Side-chain changes in a nanobody against a Treponema Hpt domain-containing protein

The target, an Hpt domain-containing protein from Treponema sp.: MSYYKKAEWIRPSFNSKFTGNENMETFNRTLALEMVGDEAELLQELERSFVYDKIFDIKTLENLEATDKLEAAAYVHSFKGAARQIAAEKAAFSGQKLEDVLRGKAQGDLKELNSEFSSMLSEAIEIIRKDIE

The starting nanobody: EVQLVESGGRLVRTGGSLRLSCAASGRTLNDFGAGWFRQAPGKEREVVAAIVEAFGVIWHADFVKGRFTISRDNAKNTVYLQMNSLKPEDTAVYYCAAWMLDLARTKPLAYWGQGTQVTVSS

Modelled complex:
Amino acid sequence: MSYYKKAEWIRPSFNSKFTGNENMETFNRTLALEMVGDEAELLQELERSFVYDKIFDIKTLENLEATDKLEAAAYVHSFKGAARQIAAEKAAFSGQKLEDVLRGKAQGDLKELNSEFSSMLSEAIEIIRKDIE
Amino acid sequence: EVQLVESGGRLVRTGGSLRLSCAASGRTLNDFGAGWFRQAPGKEREVVAAIVEAFGVIWHADFVKGRFTISRDNAKNTVYLQMNSLKPEDTAVYYCAAWMLDLARTKPLAYWGQGTQVTVSS
Repeated sequence: MSYYKKAEWIRPSFNSKFTGNENMETFNRTLALEMVGDEAELLQELERSFVYDKIFDIKTLENLEATDKLEAAAYVHSFKGAARQIAAEKAAFSGQKLEDVLRGKAQGDLKELNSEFSSMLSEAIEIIRKDIE
Repeated sequence: EVQLVESGGRLVRTGGSLRLSCAASGRTLNDFGAGWFRQAPGKEREVVAAIVEAFGVIWHADFVKGRFTISRDNAKNTVYLQMNSLKPEDTAVYYCAAWMLDLARTKPLAYWGQGTQVTVSS
């Protein structure tokens, strides 16, 4: 008996492709709601956690980068993961670029990538805060 | 690339209990949101419970609060739904799902199990 399924439970009518920063949203609320099965109360819990519970500190990241790049990558991974689960697309993409450099999978300027990731997270938080309030 | 297999659905009497399991293979569920959905005949699919570990969130729909409990065993790569005090209106096909945003493909990456039937009789 076959148990295998691959299905998109989210409606196929997405209007956007996210192949670069110019096409991404700071907070894609429509997609975030679809990802949680259109359950607004679940989305609200994720929004509150993103804004109030996960505090990114760029100085913490910089210290980790100076002492242990794998721990720095894990720090970035945690915030990138939250951004992916709430459809903060710009922050998630920026975090992926930064994590790839920290893990040796790509080259890039850590100072610029750290600043970009911090800025994208802050912008997402401000927009999401307004959605809560 | 991720395969989800549900088990544990069966016929039970009102007031009974079941435990559903969802075993994942192919990849670990570490970076995914995971949850249980259900669909009764003639109704739309609805979220029953979810675990979103990126936020430390465990969530249950109001219609199951106090009766159902979602949990995850990371060592076994398995998600559970403990269902107590079952009612006839809980009769449905229960699906396990895991999801994350796929930045490369501009859409959610979502995997489903095949579903397991739960039937609650009077």

The site is mostly helical. The binder's CDR2 loop rests Val52, Phe55 and Val57 on target Leu46, with Trp59 against target Glu39 and Leu42. In CDR3, Trp99 hydrogen-bonds to target Gln85, and the Leu101 backbone to target Arg84. Residues are numbered sequentially along each chain, without an antibody scheme.

All structures and binding effects here are predictions, not measurements, and may be mistaken. Each round changes the parent sequence, meaning the best design so far, and is compared with it.

Round 1. With Trp59 to Leu and Thr106 to Trp, the predicted grip on the target is far looser. Leu59 keeps target Leu42 but no longer reaches Glu39. In CDR3, Trp106 meets target Met24 and Phe93, where threonine had no lasting contact. Losing the broad ring at 59 may outweigh that addition, but the two effects cannot be separated.

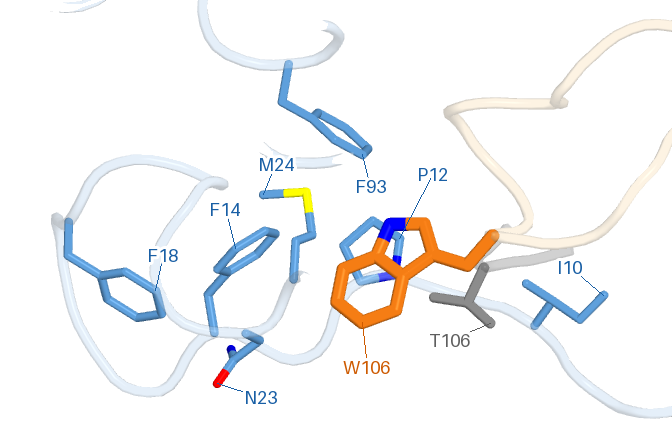
Thr106 to Trp, with the old side chain gray, the new one orange, and target residues including Met24 and Phe93 blue. These views use one predicted model apiece and draw its polar contacts as dashes; only those that persist from model to model count as bonds in the text.

Round 2. Lys107 to Trp has essentially no effect on predicted binding. This CDR3 lysine only grazes target Glu8 and Phe14, and tryptophan finds no stable partner, although the binder shifts. A large ring probably offers little without a surface to lie against.

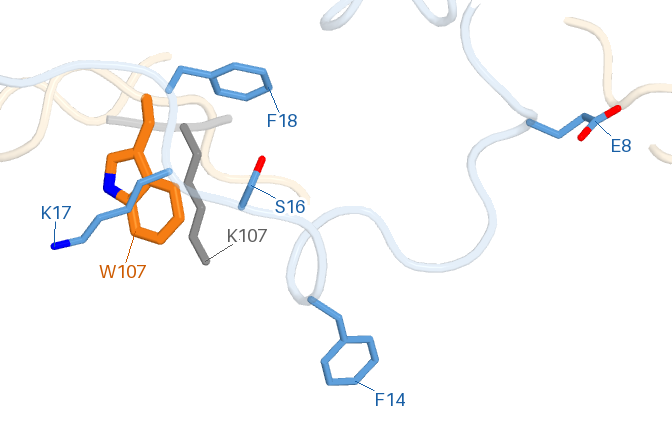
Lys107 to Trp, near target Glu8, Phe14 and Phe18.

Round 3. The variant with Gly33 to Glu and Thr106 to Asn is predicted to bind less strongly than the parent sequence. Asn106 gains a hydrogen bond to target Glu89. In CDR1, Glu33 presses on target Gln85, which glycine only brushed. Binder Trp99 loses its hydrogen bonds to that glutamine, and the Phe55 backbone loses its bond to target Ser49. Crowding around the glutamine is a plausible cause.

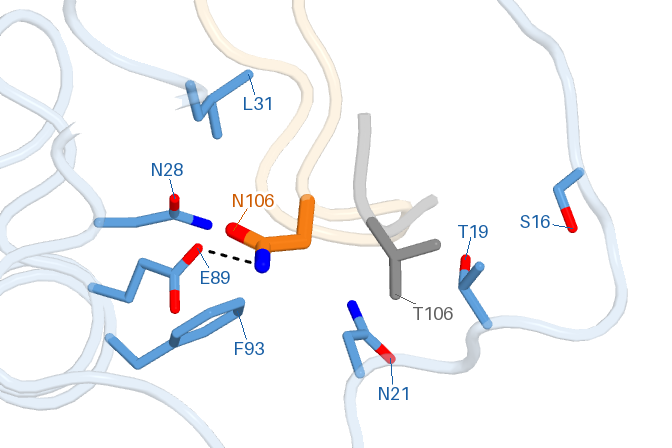
Thr106 to Asn, near target Leu31, Glu89 and Phe93.

Round 4. Gly33 to Asn, modelled against the target, gives a large loss in affinity. Asn33 forms its own hydrogen bond to target Gln85, but the binder moves, and the same Trp99 and Phe55 bonds disappear. Made alone, this change suggests that glycine leaves room the interface needs: a new hydrogen bond can displace more valuable ones.

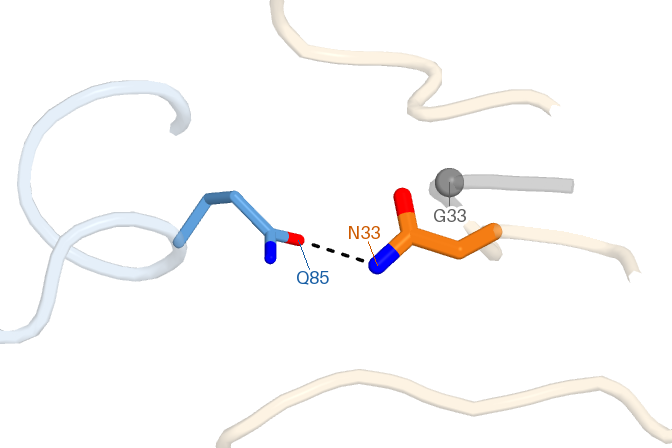
Gly33 to Asn, beside target Gln85.

Round 5. Here Thr106 to His is examined, and predicted binding is about the same. Unlike threonine, histidine settles against target Asn21 and Met24, and the binder repositions. The added contact may only just repay the cost of taking a polar ring out of water.

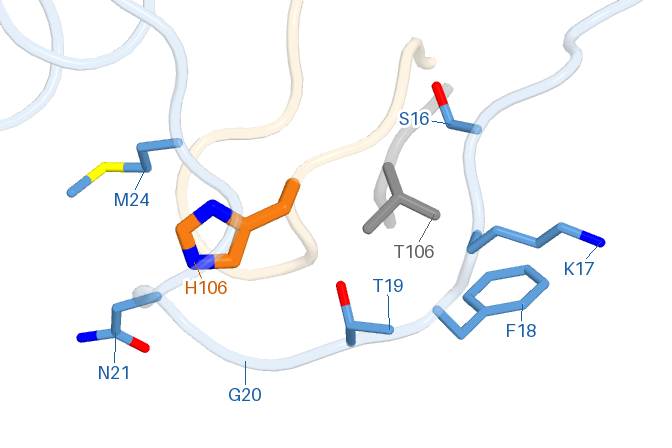
Thr106 to His, near target Phe18, Asn21 and Met24.

Round 6. The Leu101 to Ala variant's modelled grip is looser than before. Alanine keeps the packing and backbone hydrogen bond with target Arg84 and also touches Met35, but binder Trp99 loses a hydrogen bond to target Gln85. Leucine's shape may help hold this stretch of CDR3 in place.

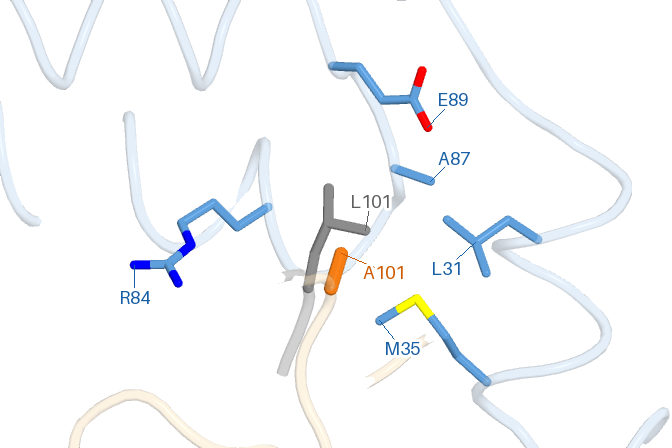
Leu101 to Ala, near target Met35 and Arg84.

Round 7. Asp31 to Lys together with Val52 to Leu greatly weakens predicted binding. In CDR1, lysine gives up aspartate's hydrogen bond to target His77. Leu52 keeps target Leu46 but loses Gln85, and in the shifted complex binder Trp99 no longer hydrogen-bonds to that glutamine. The charge reversal, the added bulk or both could be responsible.

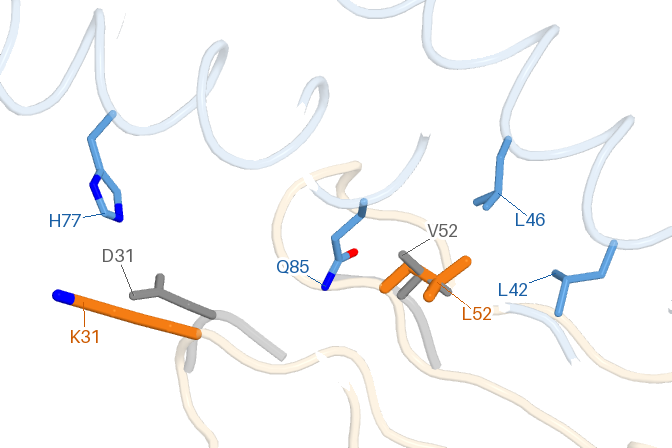
Asp31 to Lys and Val52 to Leu, with target Leu46, His77 and Gln85.

Round 8. The variant with Gly33 to Leu and Ala110 to Tyr is expected to bind less strongly than the parent sequence. Tyr110 in CDR3 only skims the target, as alanine did. Leu33 leans on target Gln85, the binder moves, and Trp99 again loses its hydrogen bonds. Acidic, neutral polar and hydrophobic replacements at 33 share this pattern, which points to a shortage of space.

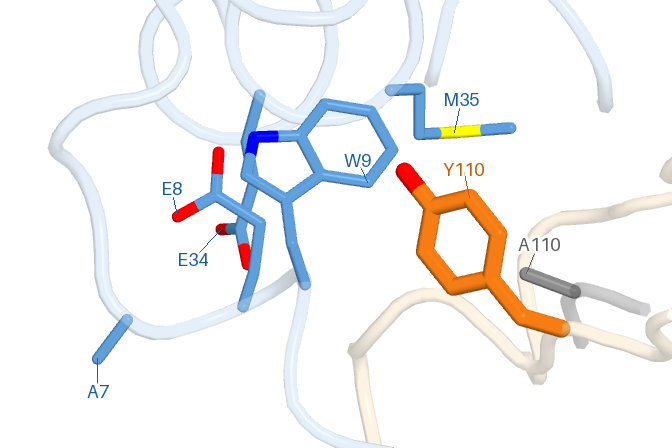
Ala110 to Tyr, near target Trp9, Glu34 and Met35.

Round 9. Phe32 to Tyr with Leu101 to Phe brings a loss in computed affinity. Either ring at CDR1 position 32 makes only glancing contact with target Gln85. Phe101 retains target Arg84 and extends to Leu31 and Glu89. These contacts do not explain the loss.

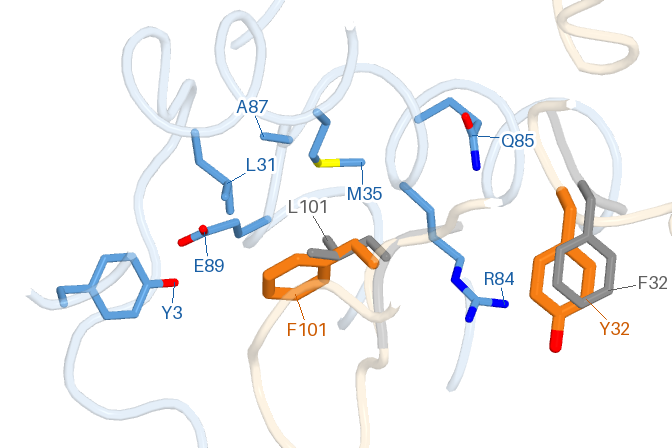
Phe32 to Tyr and Leu101 to Phe, with target Leu31, Arg84, Gln85 and Glu89.

Round 10. Here Thr106 to Leu is examined, and predicted binding is enhanced. Where threonine had no regular partner, leucine lies against target Phe18, Met24 and Glu89. Binder Ala54 also gains target Ala82, and binder Leu101 gains target Met35. An aliphatic side chain probably suits this partly greasy patch because it sheds water more readily than histidine does. This variant becomes the parent sequence.

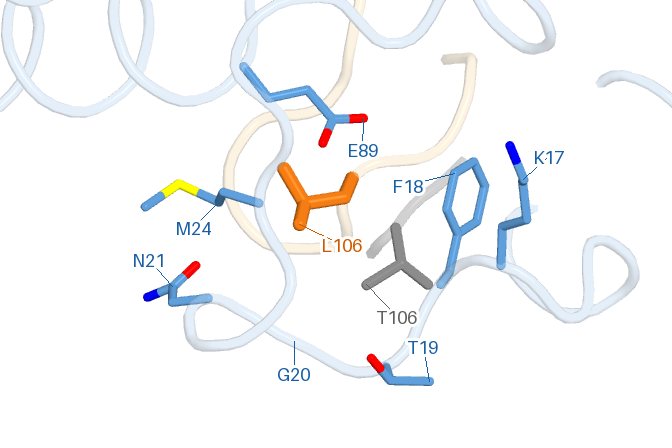
Thr106 to Leu, near target Phe18, Met24 and Glu89.

Round 11. The Lys107 to Leu variant's predicted grip is neither appreciably tighter nor looser. The binder shifts, but neither side chain holds a contact with the target. As with tryptophan, a hydrophobic residue at 107 seems to have nothing to engage, and the parent sequence keeps lysine.

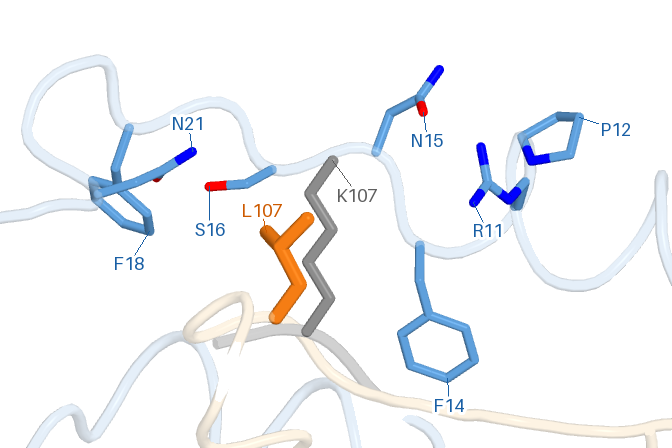
Lys107 to Leu, near target Pro12, Phe14 and Phe18.

Round 12. Ala50 to Gly weakens modelled binding. This CDR2 alanine lightly touches target Leu42, and glycine loses even that. The methyl group may fill a small space, or glycine may make the backbone too flexible. Alanine stays.

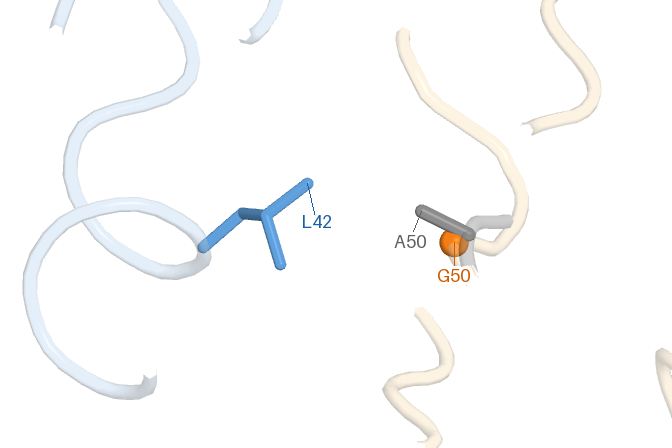
Ala50 to Gly, beside target Leu42.

Round 13. The variant with Leu101 to Gln and Arg105 to Trp is computed to bind less strongly than the parent sequence. Gln101 keeps the backbone bond to target Arg84, reaches Leu31 and hydrogen-bonds to Glu89, but stops packing against the arginine. CDR3 position 105 only brushes target Phe18, before and after. Partly burying a polar amide may cost more than its new bond returns, though Trp105 could share the blame.

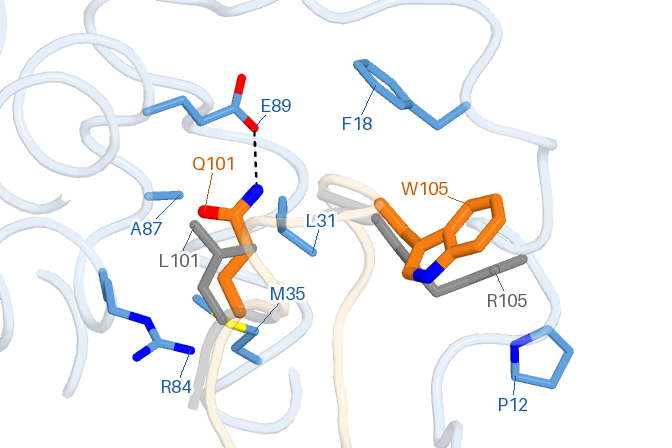
Leu101 to Gln and Arg105 to Trp, with target Phe18, Arg84 and Glu89.

Round 14. Ala34 to Val with Leu103 to Ile yields a gain in predicted affinity. In CDR3, Ile103 keeps leucine's contacts with target Arg84 and Ala92 and adds Lys80 and Phe93. Binder Leu101 trades target Met35 for Glu89 and gains a backbone-to-backbone hydrogen bond with target Arg84. Isoleucine's branching may fit this helical surface better. CDR1 position 34 has no lasting target contact in either form, but could act from within the nanobody. Both changes enter the parent sequence.

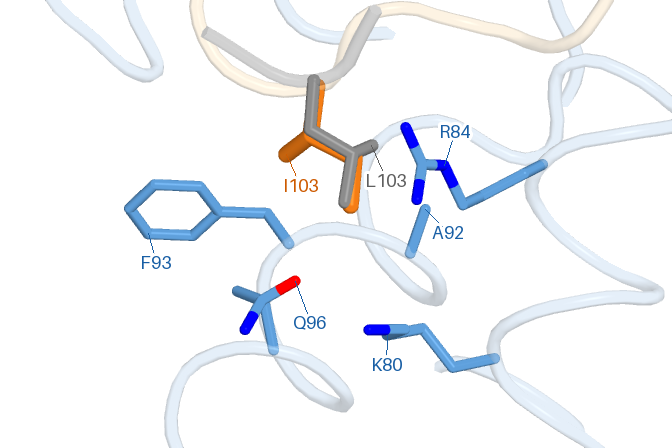
Leu103 to Ile, near target Lys80, Arg84, Ala92 and Phe93.

Round 15. Here Phe55 to Leu is examined, and modelled binding is enhanced. Leucine retains target Leu46, Ser49, Phe50 and Ala82, along with the backbone bond to Ser49, but gives up Gln85 and Ile86. The binder shifts, its Ala54 leaving target Ala82 and its Trp112 leaving target Trp9. Lost contacts do not account for a gain, though the smaller side chain may seat more comfortably. Leu55 is carried forward.

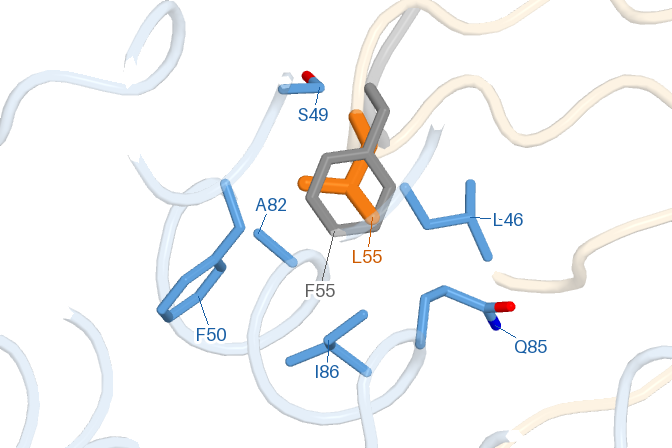
Phe55 to Leu, among target Leu46, Ser49, Phe50 and Ala82.

Round 16. The Val57 to Ile variant's predicted grip is about as tight as before. Isoleucine keeps valine's contacts with target Glu45 and Leu46 and reaches Ser49. The extra carbon seems to be accommodated without adding much, so valine stays.

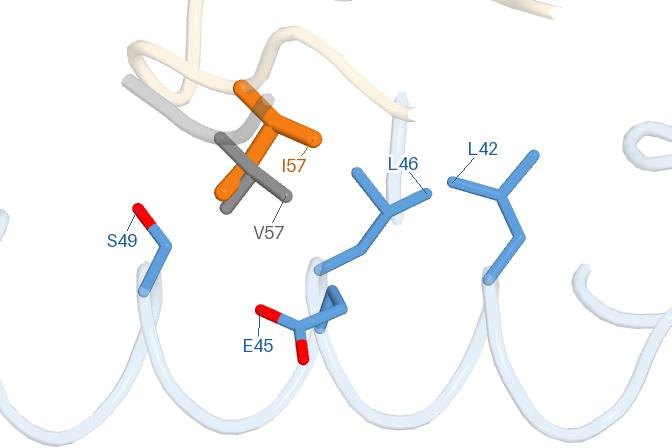
Val57 to Ile, near target Glu45, Leu46 and Ser49.

The best design of the series is the round 15 variant, which carries Ala34 to Val, Phe55 to Leu, Leu103 to Ile and Thr106 to Leu. It ranks far above the start in predicted binding, and its interface is modelled with confidence.

Its sequence: EVQLVESGGRLVRTGGSLRLSCAASGRTLNDFGVGWFRQAPGKEREVVAAIVEALGVIWHADFVKGRFTISRDNAKNTVYLQMNSLKPEDTAVYYCAAWMLDIARLKPLAYWGQGTQVTVSS

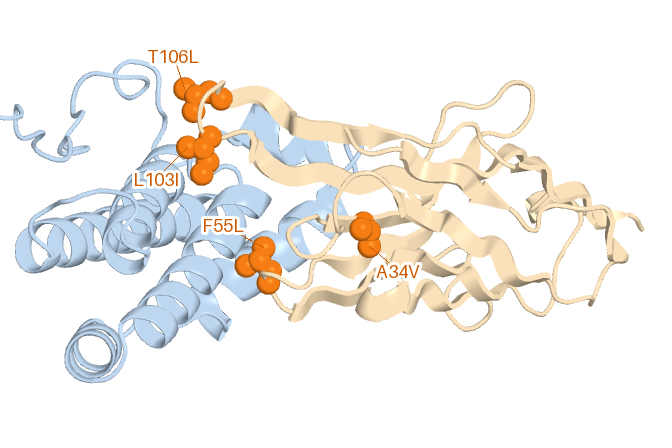
The whole final complex, with the target pale blue, the binder pale orange, and side chains that differ from the start as orange spheres.

Against this target, the predictions favor medium-sized hydrophobic side chains around a preserved set of hydrogen bonds. In CDR2, that means Leu55 against target Leu46, Phe50 and Ala82, supported by Ala50, Val52, valine or isoleucine at 57, and probably Trp59. In CDR3, it means Leu101 on target Arg84, Leu106 by target Met24 and Glu89, and Ile103 by target Ala92 and Phe93, the isoleucine having been tested only alongside binder Val34.

The polar links to preserve run from binder Trp99 to target Gln85, from binder Asp31 to target His77, and from the binder backbone at 55 and 101 to target Ser49 and Arg84. Every variant that loses hydrogen bonding at Trp99 is predicted to bind worse. The models disfavor giving Gly33 a side chain or trimming Ala50 or Leu101. Aromatic and polar replacements at 101 also fare poorly, though only paired changes test them, and hydrophobic bulk at 107 brings no predicted benefit.